# A nanobody against a mycobacterial monooxygenase

The target, antibiotic biosynthesis monooxygenase from Mycobacterium paragordonae: MAVIVILELQFKPESVAAGRELMGRTLEVTRAFDGNLQTDVWVDEDDEAHWLIYEVWESIEADEAYRRFRAGEGKVTELPPLLAEPPNKKRYSTADV

The starting nanobody: EVQLLESGGGLVQAGDSLRLSCAASGRTSSILKMGWFRQAPGKEREFVAAIIRSVSITYYADSVKGRFTISRDNAKNTVYLQMNSLKPEDTAIYYCAALVRSGGSWREGRGIPDYWGQGTQVTVSS

In silico complex, binder last:
């Protein structure tokens, strides 16, 4: 069963350019990771430093494998210094409506 | 567009080793993942191995784990499949494959590569 993950990032204003470069490299890995169906970046039209990362994974198992990678050897240590606050992550399932 | 060219196939005896190469050309900067599938006579094409272009993450089919190793040379836009301890059941046409956008799990059979090579024959005699 496919799952949706929304990752909310708030960059420091001075760090937006660095954040864009870092996330470009980071999300290439996300898109290539086994079981990723879609990964999009949405930028708040009123705040260029406020991003939502929209991810679709083919199963809970695929999402959890990716999170284990990012918690371990794939940890993006360059990201926290660029953020004004910790990332907010939420997982959703689809509804037939 | 991306083009994939396989090489290194041949006839070997059980227990031998072979190394396959797949060179990518065209818009290679768009490639996210490359890998290998194989198709034995009378069977469906099956996943063998894959490697993500930008990091050293690899995936293997259970039937080849421990015997086959996938690797890459990004400067040459080439991936390699080192096949050790070959068995007659490894006989197949081996196809190089590439992903340029999200496509699900190749290993679980839910994802379809965006590009395929023409294939190279590997024959393992007993």
């Amino acid at each position: 069963m496919a799952v949706i993950v929304i990752l909310e990032l708030q960059f420091k204003p001075e760090s937006v350019a660095a954040g864009r470069e870092l996330m470009g490299r980071t999300l290439e890995v996300t898109r290539a990771f086994d079981g990723n169906l879609q990964t999009d970046v949405w930028v708040d039209e009123d705040d260029e430093a406020h991003w939502l990362i929209y991810e679709v994974w083919e199963s809970i198992e695929a999402d959890e494998a990716y999170r284990r990678f990012r918690a371990g050897e794939g940890k993006v240590t360059e990201l926290p210094p660029l953020l004004a606050e910790p990332p907010n992550k939420k997982r959703y399932s689809t509804a037939d409506v | 567009e991306v083009q994939l060219l396989e090489s290194g196939g041949g006839l070997v005896q059980a227990g031998d080793s072979l190394r396959l190469s797949c060179a990518a050309s065209g818009r290679t900067s768009s490639i996210l993942k490359m890998g290998w599938f194989r198709q034995a006579p009378g069977k469906e094409r099956e996943f063998v191995a894959a490697i993500i272009r930008s990091v050293s993450i690899t995936y293997y089919a259970d039937s080849v784990k421990g015997r086959f190793t996938i690797s890459r040379d990004n400067a040459k836009n080439t991936v390699y499949l080192q096949m050790n301890s070959l068995k007659p059941e490894d006989t197949a046409i081996y196809y190089c494959a590439a992903l340029v956008r999200s496509g699900g799990s190749w290993r679980e059979g839910r994802g379809i590569p965006d590009y395929w090579g023409q294939g190279t024959q590997v024959t393992v005699s007993s």

The target site combines a hydrophobic patch (Val29, Ala32, Phe33, Phe69), flanked by Glu28 and Glu73, with polar loops bearing Asp34, Asn36 and Glu58. The nanobody's CDR2 covers the patch, CDR3 meets the loops, and CDR1 touches both.

Numbering is sequential along each chain, and residues belong to the binder unless assigned to the target. All structures and outcomes are computed, and no experiment supports these judgments of interface quality. Each trial modifies the incumbent, the best design so far, and its mutations are kept only if the variant comes out ahead.

## Trial 1: p.Ile57Met, p.Gly104Arg

This pair comes out behind in the prediction. In the incumbent, Ile57 rests on target Phe33 and Phe69, while Gly104 shares a backbone hydrogen bond with target Asn36. The variant has no reliable pose. Arginine may crowd that close backbone approach, but either mutation could be responsible.

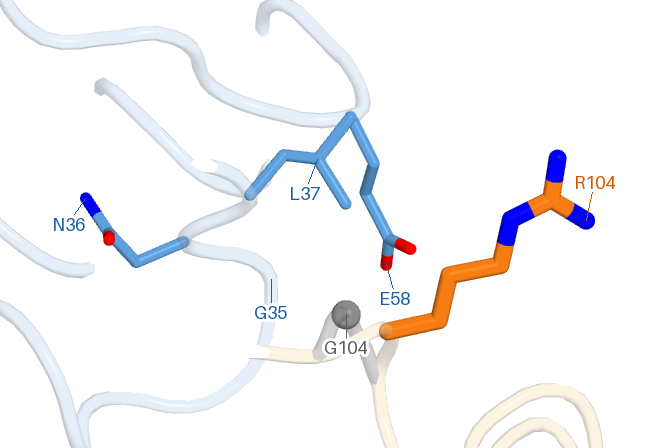
p.Gly104Arg near target Asn36 and Glu58, with the old residue gray, the new orange and the target blue. Dashes in these pictures mark polar contacts in a single prediction; the discussion ignores those that don't recur across predictions.

## Trial 2: p.Leu32Phe

Phenylalanine here is far inferior by the score. Leu32 of CDR1 lies against target Arg31 and Ala32, and its replacement leaves the binding mode uncertain. A rigid ring may not fit against this helix.

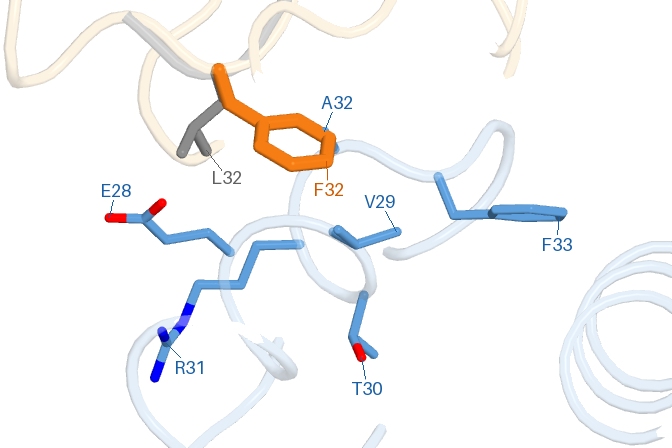
p.Leu32Phe, overlaid on the earlier pose, beside target Glu28, Arg31 and Ala32.

## Trial 3: p.Tyr59Thr

The variant draws about level with the incumbent, which stays. Tyr59 of CDR2 touches target Asp34 and hydrogen-bonds to its backbone, whereas the shorter threonine makes no lasting contact. These interactions apparently contribute little in this setting.

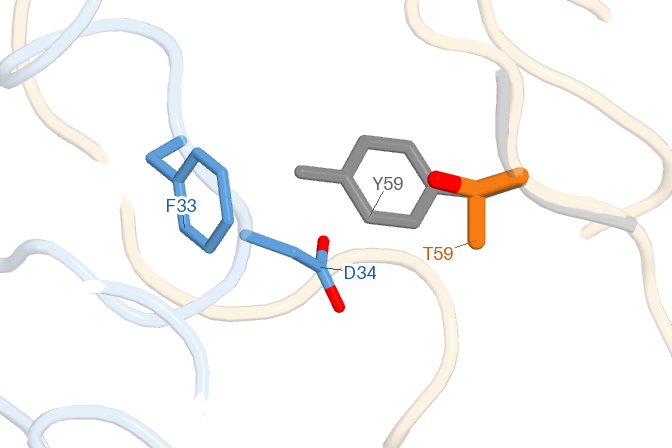
p.Tyr59Thr beside target Phe33 and Asp34.

## Trial 4: p.Ser54Gln

Glutamine comes out ahead in the prediction and is carried forward. Ser54 of CDR2 only grazes target Val29. Gln54 packs against target Val29 and Glu28 and hydrogen-bonds to the latter, while Lys33 gains packing with target Ala32. The extra length probably brings a polar group within reach of the helix.

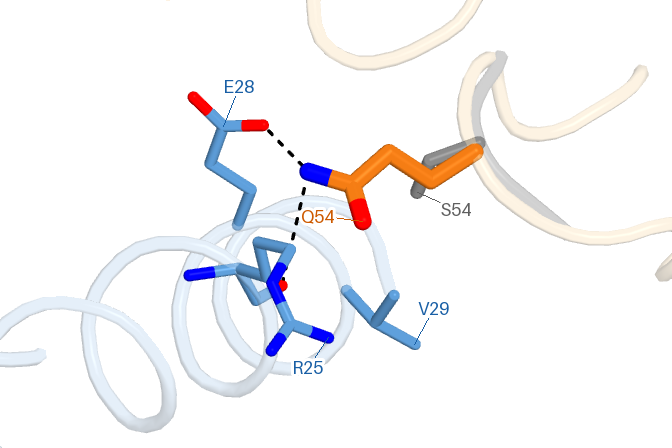
p.Ser54Gln with target Arg25, Glu28 and Val29.

## Trial 5: p.Lys33Glu, p.Gly103Lys

By the score, the double mutant is far inferior. Lys33 of CDR1 forms a salt bridge with target Asp34 and hydrogen-bonds to the backbone of target Ala32. Gly103 pairs backbone to backbone with target Asn36. No dependable complex emerges for the variant, plausibly because glutamate repels the aspartate, although losing glycine may also disturb CDR3.

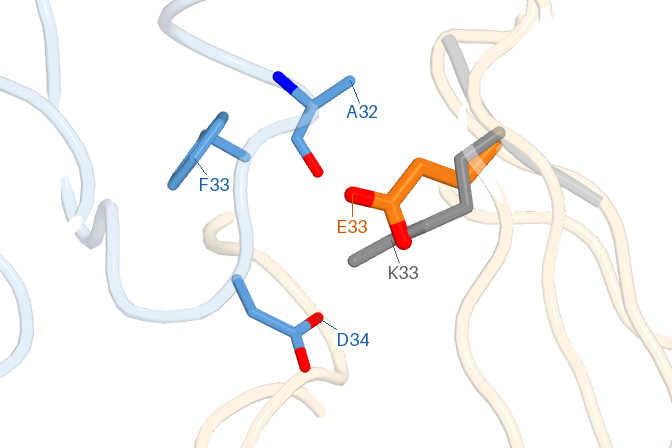
p.Lys33Glu, overlaid on the earlier pose, near target Ala32 and Asp34.

## Trial 6: p.Ser102Leu

This mutation falls far behind in the prediction. Ser102 of CDR3 contacts target Asn36 and Leu37, hydrogen-bonding to the former. With leucine, the nanobody cannot be placed with confidence, suggesting that a bulky nonpolar group suits this loop poorly.

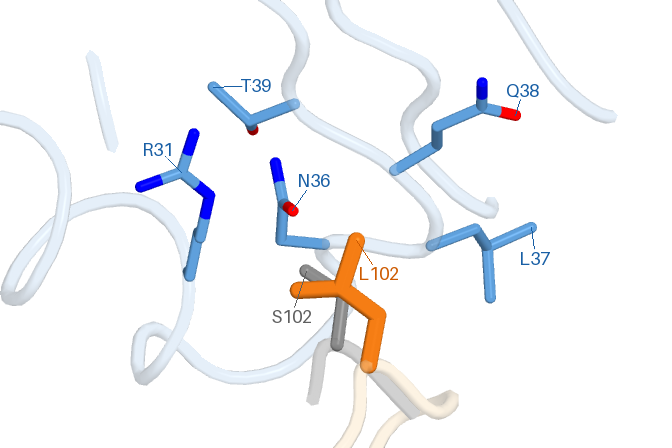
p.Ser102Leu near target Arg31, Asn36 and Leu37.

## Trial 7: p.Val55Phe, p.Leu99Glu, p.Ser105Thr

Together these are far inferior by the score. Val55 sits on target Val29, Leu99 skims target Arg31 and Ala32, and Ser105 hydrogen-bonds to target Gly35 and Glu58. The variant's pose is unresolved, so added bulk, new charge and branching all remain possible causes.

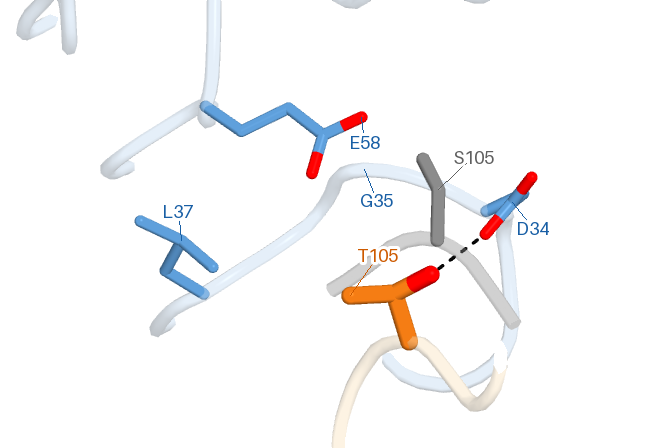
p.Ser105Thr among target Asp34, Gly35 and Glu58.

## Trial 8: p.Lys33Arg, p.Gly104Asn

The prediction puts this pair far behind. Arg33 preserves lysine's salt bridge and hydrogen bond, but Asn104 loses the backbone bond to target Asn36. Leu32 and Arg53 also part from target Glu28, and Arg110 stops packing against target Glu58. Losing glycine looks the likelier cause, though it is not isolated.

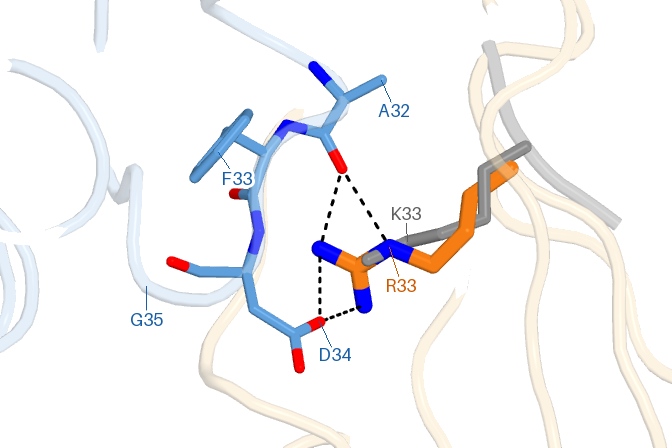
p.Lys33Arg facing target Ala32 and Asp34.

## Trial 9: p.Leu99Pro

Proline proves far inferior by the score. Leu99 hardly reaches target Arg31 and Ala32, so lost contacts do not explain why the pose becomes unreliable. Proline's constrained backbone may distort the base of CDR3.

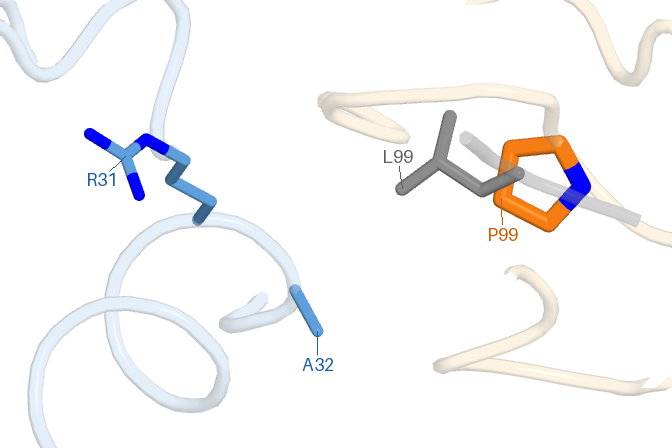
p.Leu99Pro near target Arg31 and Ala32.

## Trial 10: p.Ile57Tyr, p.Leu99Gln

The pair is superior by the score, and both mutations are kept. Tyr57 retains contact with target Phe33 and Phe69 and extends to target Glu73. Gln99 replaces a marginal contact with a hydrogen bond to the backbone of target Arg31. Either the polar-tipped ring or the new amide could supply the gain. Meanwhile, Tyr59 shifts its hydrogen bond to the side chain of target Asp34, and Ser102 loses packing with target Asn36.

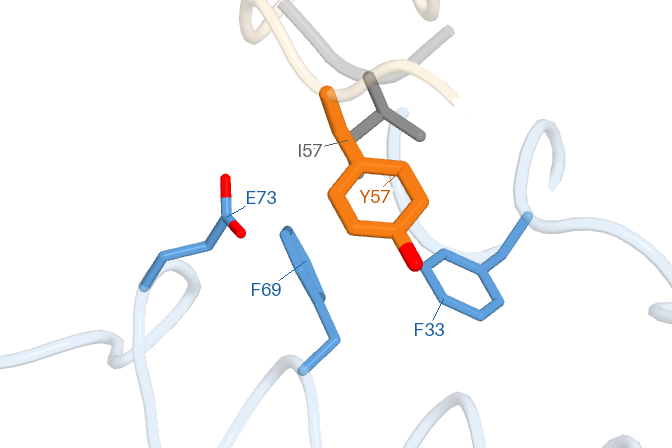
p.Ile57Tyr with target Phe33, Phe69 and Glu73.

## Trial 11: p.Val55Ile, p.Ser102Asn, p.Glu108Gln

The triple mutant comes out ahead in the prediction and becomes the incumbent. Ile55 keeps valine's contact with target Val29 and adds target Phe69. Position 102 has no stable contact before or after, and position 108 remains peripheral. Fuller hydrophobic packing may help, as may removing a negative charge near target Asp34 and Glu58. The gain comes despite Gln54 losing its hydrogen bond to target Glu28 and Leu32 leaving target Ala32.

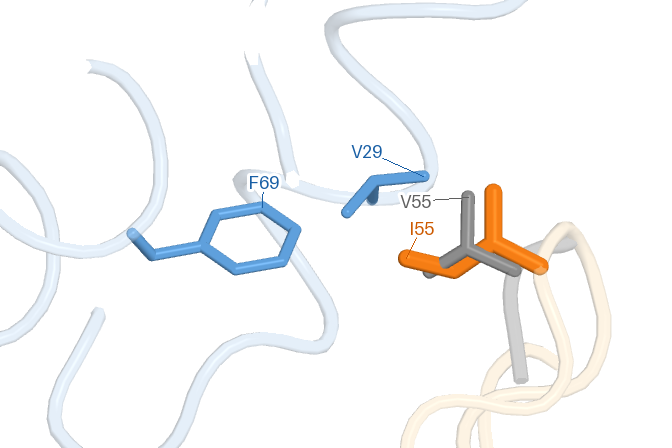
p.Val55Ile beside target Val29 and Phe69.

## Trial 12: p.Leu32Gln, p.Ser105Thr, p.Trp106Tyr

This combination lands far behind in the prediction. In the incumbent, Leu32 leans on target Glu28, Ser105 hydrogen-bonds to target Asp34 and Glu58, and the Trp106 backbone bonds to that same aspartate. No trustworthy pose remains. Thr105 is shared with trial 7, which casts suspicion on it without isolating its effect.

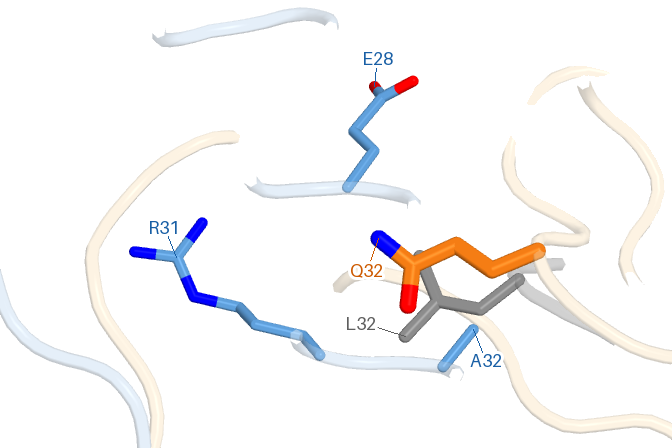
p.Leu32Gln near target Glu28, Arg31 and Ala32.

## Trial 13: p.Leu32Phe, p.Gly104Thr

The result is far inferior by the score. These positions meet target Glu28 and Asn36 in the incumbent, but their new contacts cannot be assigned. Phe32 fares badly alone in trial 2 and may suffice here, while branched threonine could also strain the glycine's backbone conformation.

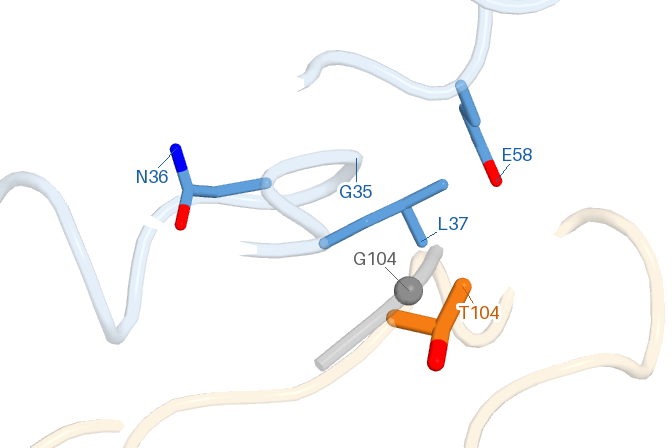
p.Gly104Thr near target Gly35, Asn36 and Glu58.

## Trial 14: p.Gly103Thr

Threonine comes out far behind in the prediction. Like glycine, it merely brushes target Asn36 and Leu37, but neighboring Gly104 loses its backbone bond to target Asn36. Asn102 gains contacts with target Arg31 and Asn36, and Leu32 shifts from target Glu28 to target Ala32. Gly103 therefore seems to matter through loop shape.

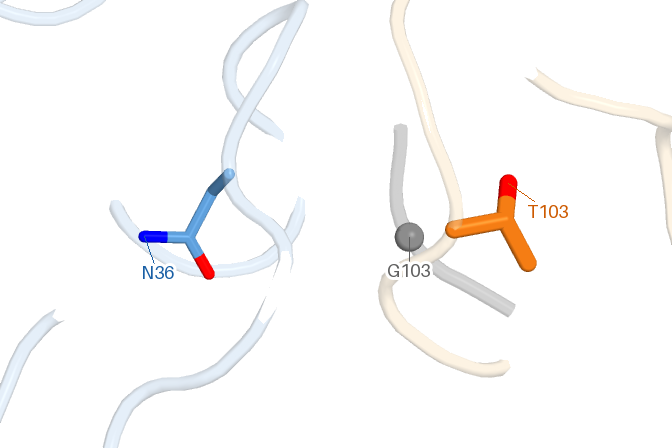
p.Gly103Thr beside target Asn36.

## Trial 15: p.Ile55Tyr, p.Ser105Asp

By the score, these mutations are far inferior. The variant has no convincing pose. Tyrosine may be too large where Ile55 spans target Val29 and Phe69, and aspartate may be repelled by serine's former partners, target Asp34 and Glu58.

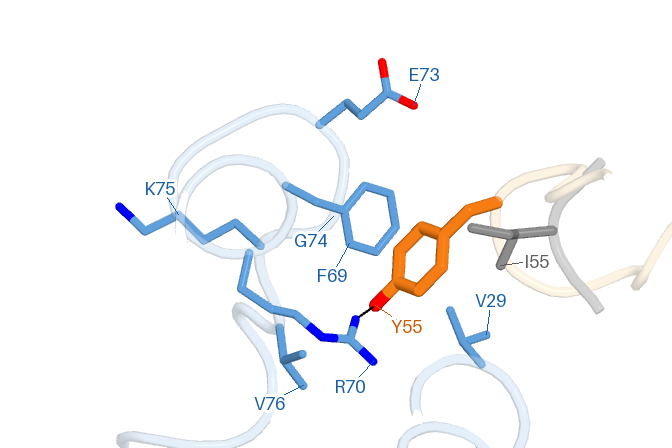
p.Ile55Tyr near target Val29, Phe69 and Glu73.

## Trial 16: p.Gln54Ser, p.Tyr57Leu

This variant finishes far behind in the prediction. Ser54 scarcely reaches target Val29, and Leu57 keeps target Phe33 but loses target Phe69 and Glu73. Ile52 also leaves target Phe33, and Trp106 loses its backbone bond to target Asp34. Shrinking both side chains appears to loosen the wider interface.

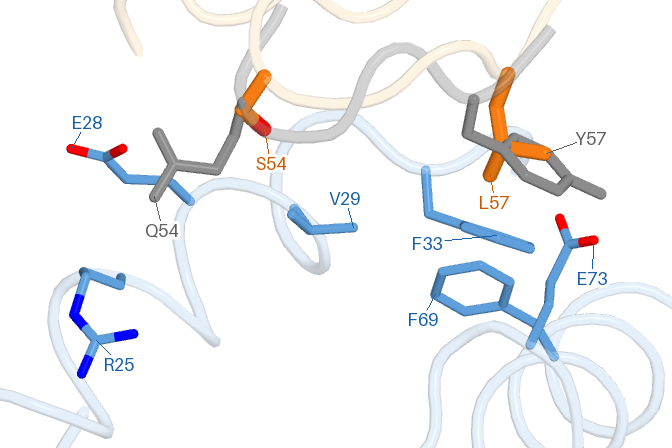
p.Tyr57Leu and p.Gln54Ser with target Glu28, Val29, Phe33 and Phe69.

## Trial 17: p.Lys33Asp, p.Ile52Val

The two mutations leave the design far inferior by the score. Aspartate puts a like charge where lysine pairs with target Asp34, and valine shortens a side chain resting on target Ala32 and Phe33. Repulsion would fit trial 5 too, but the pose is uncertain and neither mutation is tested alone.

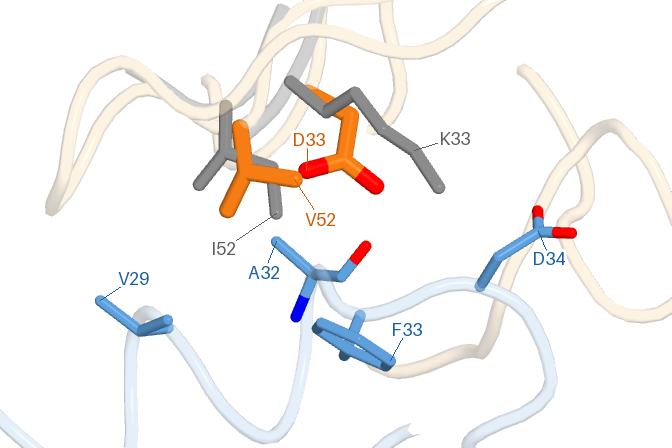
p.Ile52Val and p.Lys33Asp, overlaid on the earlier pose, near target Ala32, Phe33 and Asp34.

## Trial 18: p.Ile55Val, p.Gly109Phe

In the prediction, this pair comes out far behind. Val55 loses target Phe69, and position 109 makes no persistent contact either way. Gln54 and Gly104 gain hydrogen bonds, but the salt bridge from Lys33 to target Asp34 disappears, and Ser105 and Arg110 lose some contact with target Glu58. Phenylalanine may reshape CDR3, compounding the lost packing.

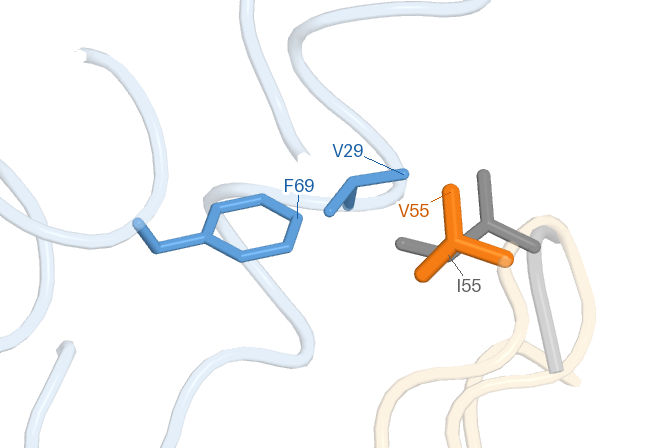
p.Ile55Val beside target Val29 and Phe69.

## The final design and what the target favors

The best design comes from trial 11 and is far superior to the start by the score, with a confidently predicted interface. It carries p.Ser54Gln, p.Val55Ile, p.Ile57Tyr, p.Leu99Gln, p.Ser102Asn and p.Glu108Gln.

Its sequence: EVQLLESGGGLVQAGDSLRLSCAASGRTSSILKMGWFRQAPGKEREFVAAIIRQISYTYYADSVKGRFTISRDNAKNTVYLQMNSLKPEDTAIYYCAAQVRNGGSWRQGRGIPDYWGQGTQVTVSS

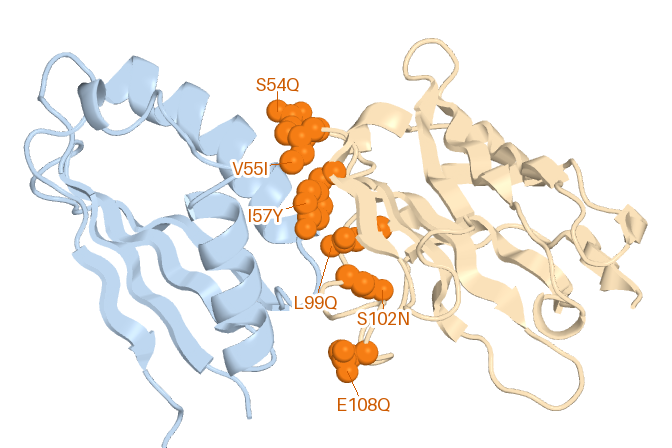
The final complex, target pale blue and binder pale orange, with mutated side chains as orange spheres.

The predictions favor close coverage of the target's hydrophobic patch by CDR2, with aliphatic Ile52 and Ile55, aromatic Tyr57 and the long, polar Gln54 at the edge. Along the helix, Leu32 and Arg53 meet target Glu28, and Gln99 offers a hydrogen bond to the backbone of target Arg31.

At the acidic loops, they favor positive charges and hydrogen-bond donors. Lys33 pairs with target Asp34 and Arg110 with target Glu58, while small, neutral Ser105 bridges both acids. The backbones of Trp106 and Arg107 also bond to target Asp34, and glycines at 103 and 104 appear to permit backbone pairing with target Asn36. Position 59 seems more tolerant.

Single mutations argue against phenylalanine at 32, proline at 99, leucine at 102 and threonine at 103. Less directly, through combined mutations, the predictions disfavor acids at 33 or 105, aromatic rings at 55 and replacement of Gly104 or Gly109.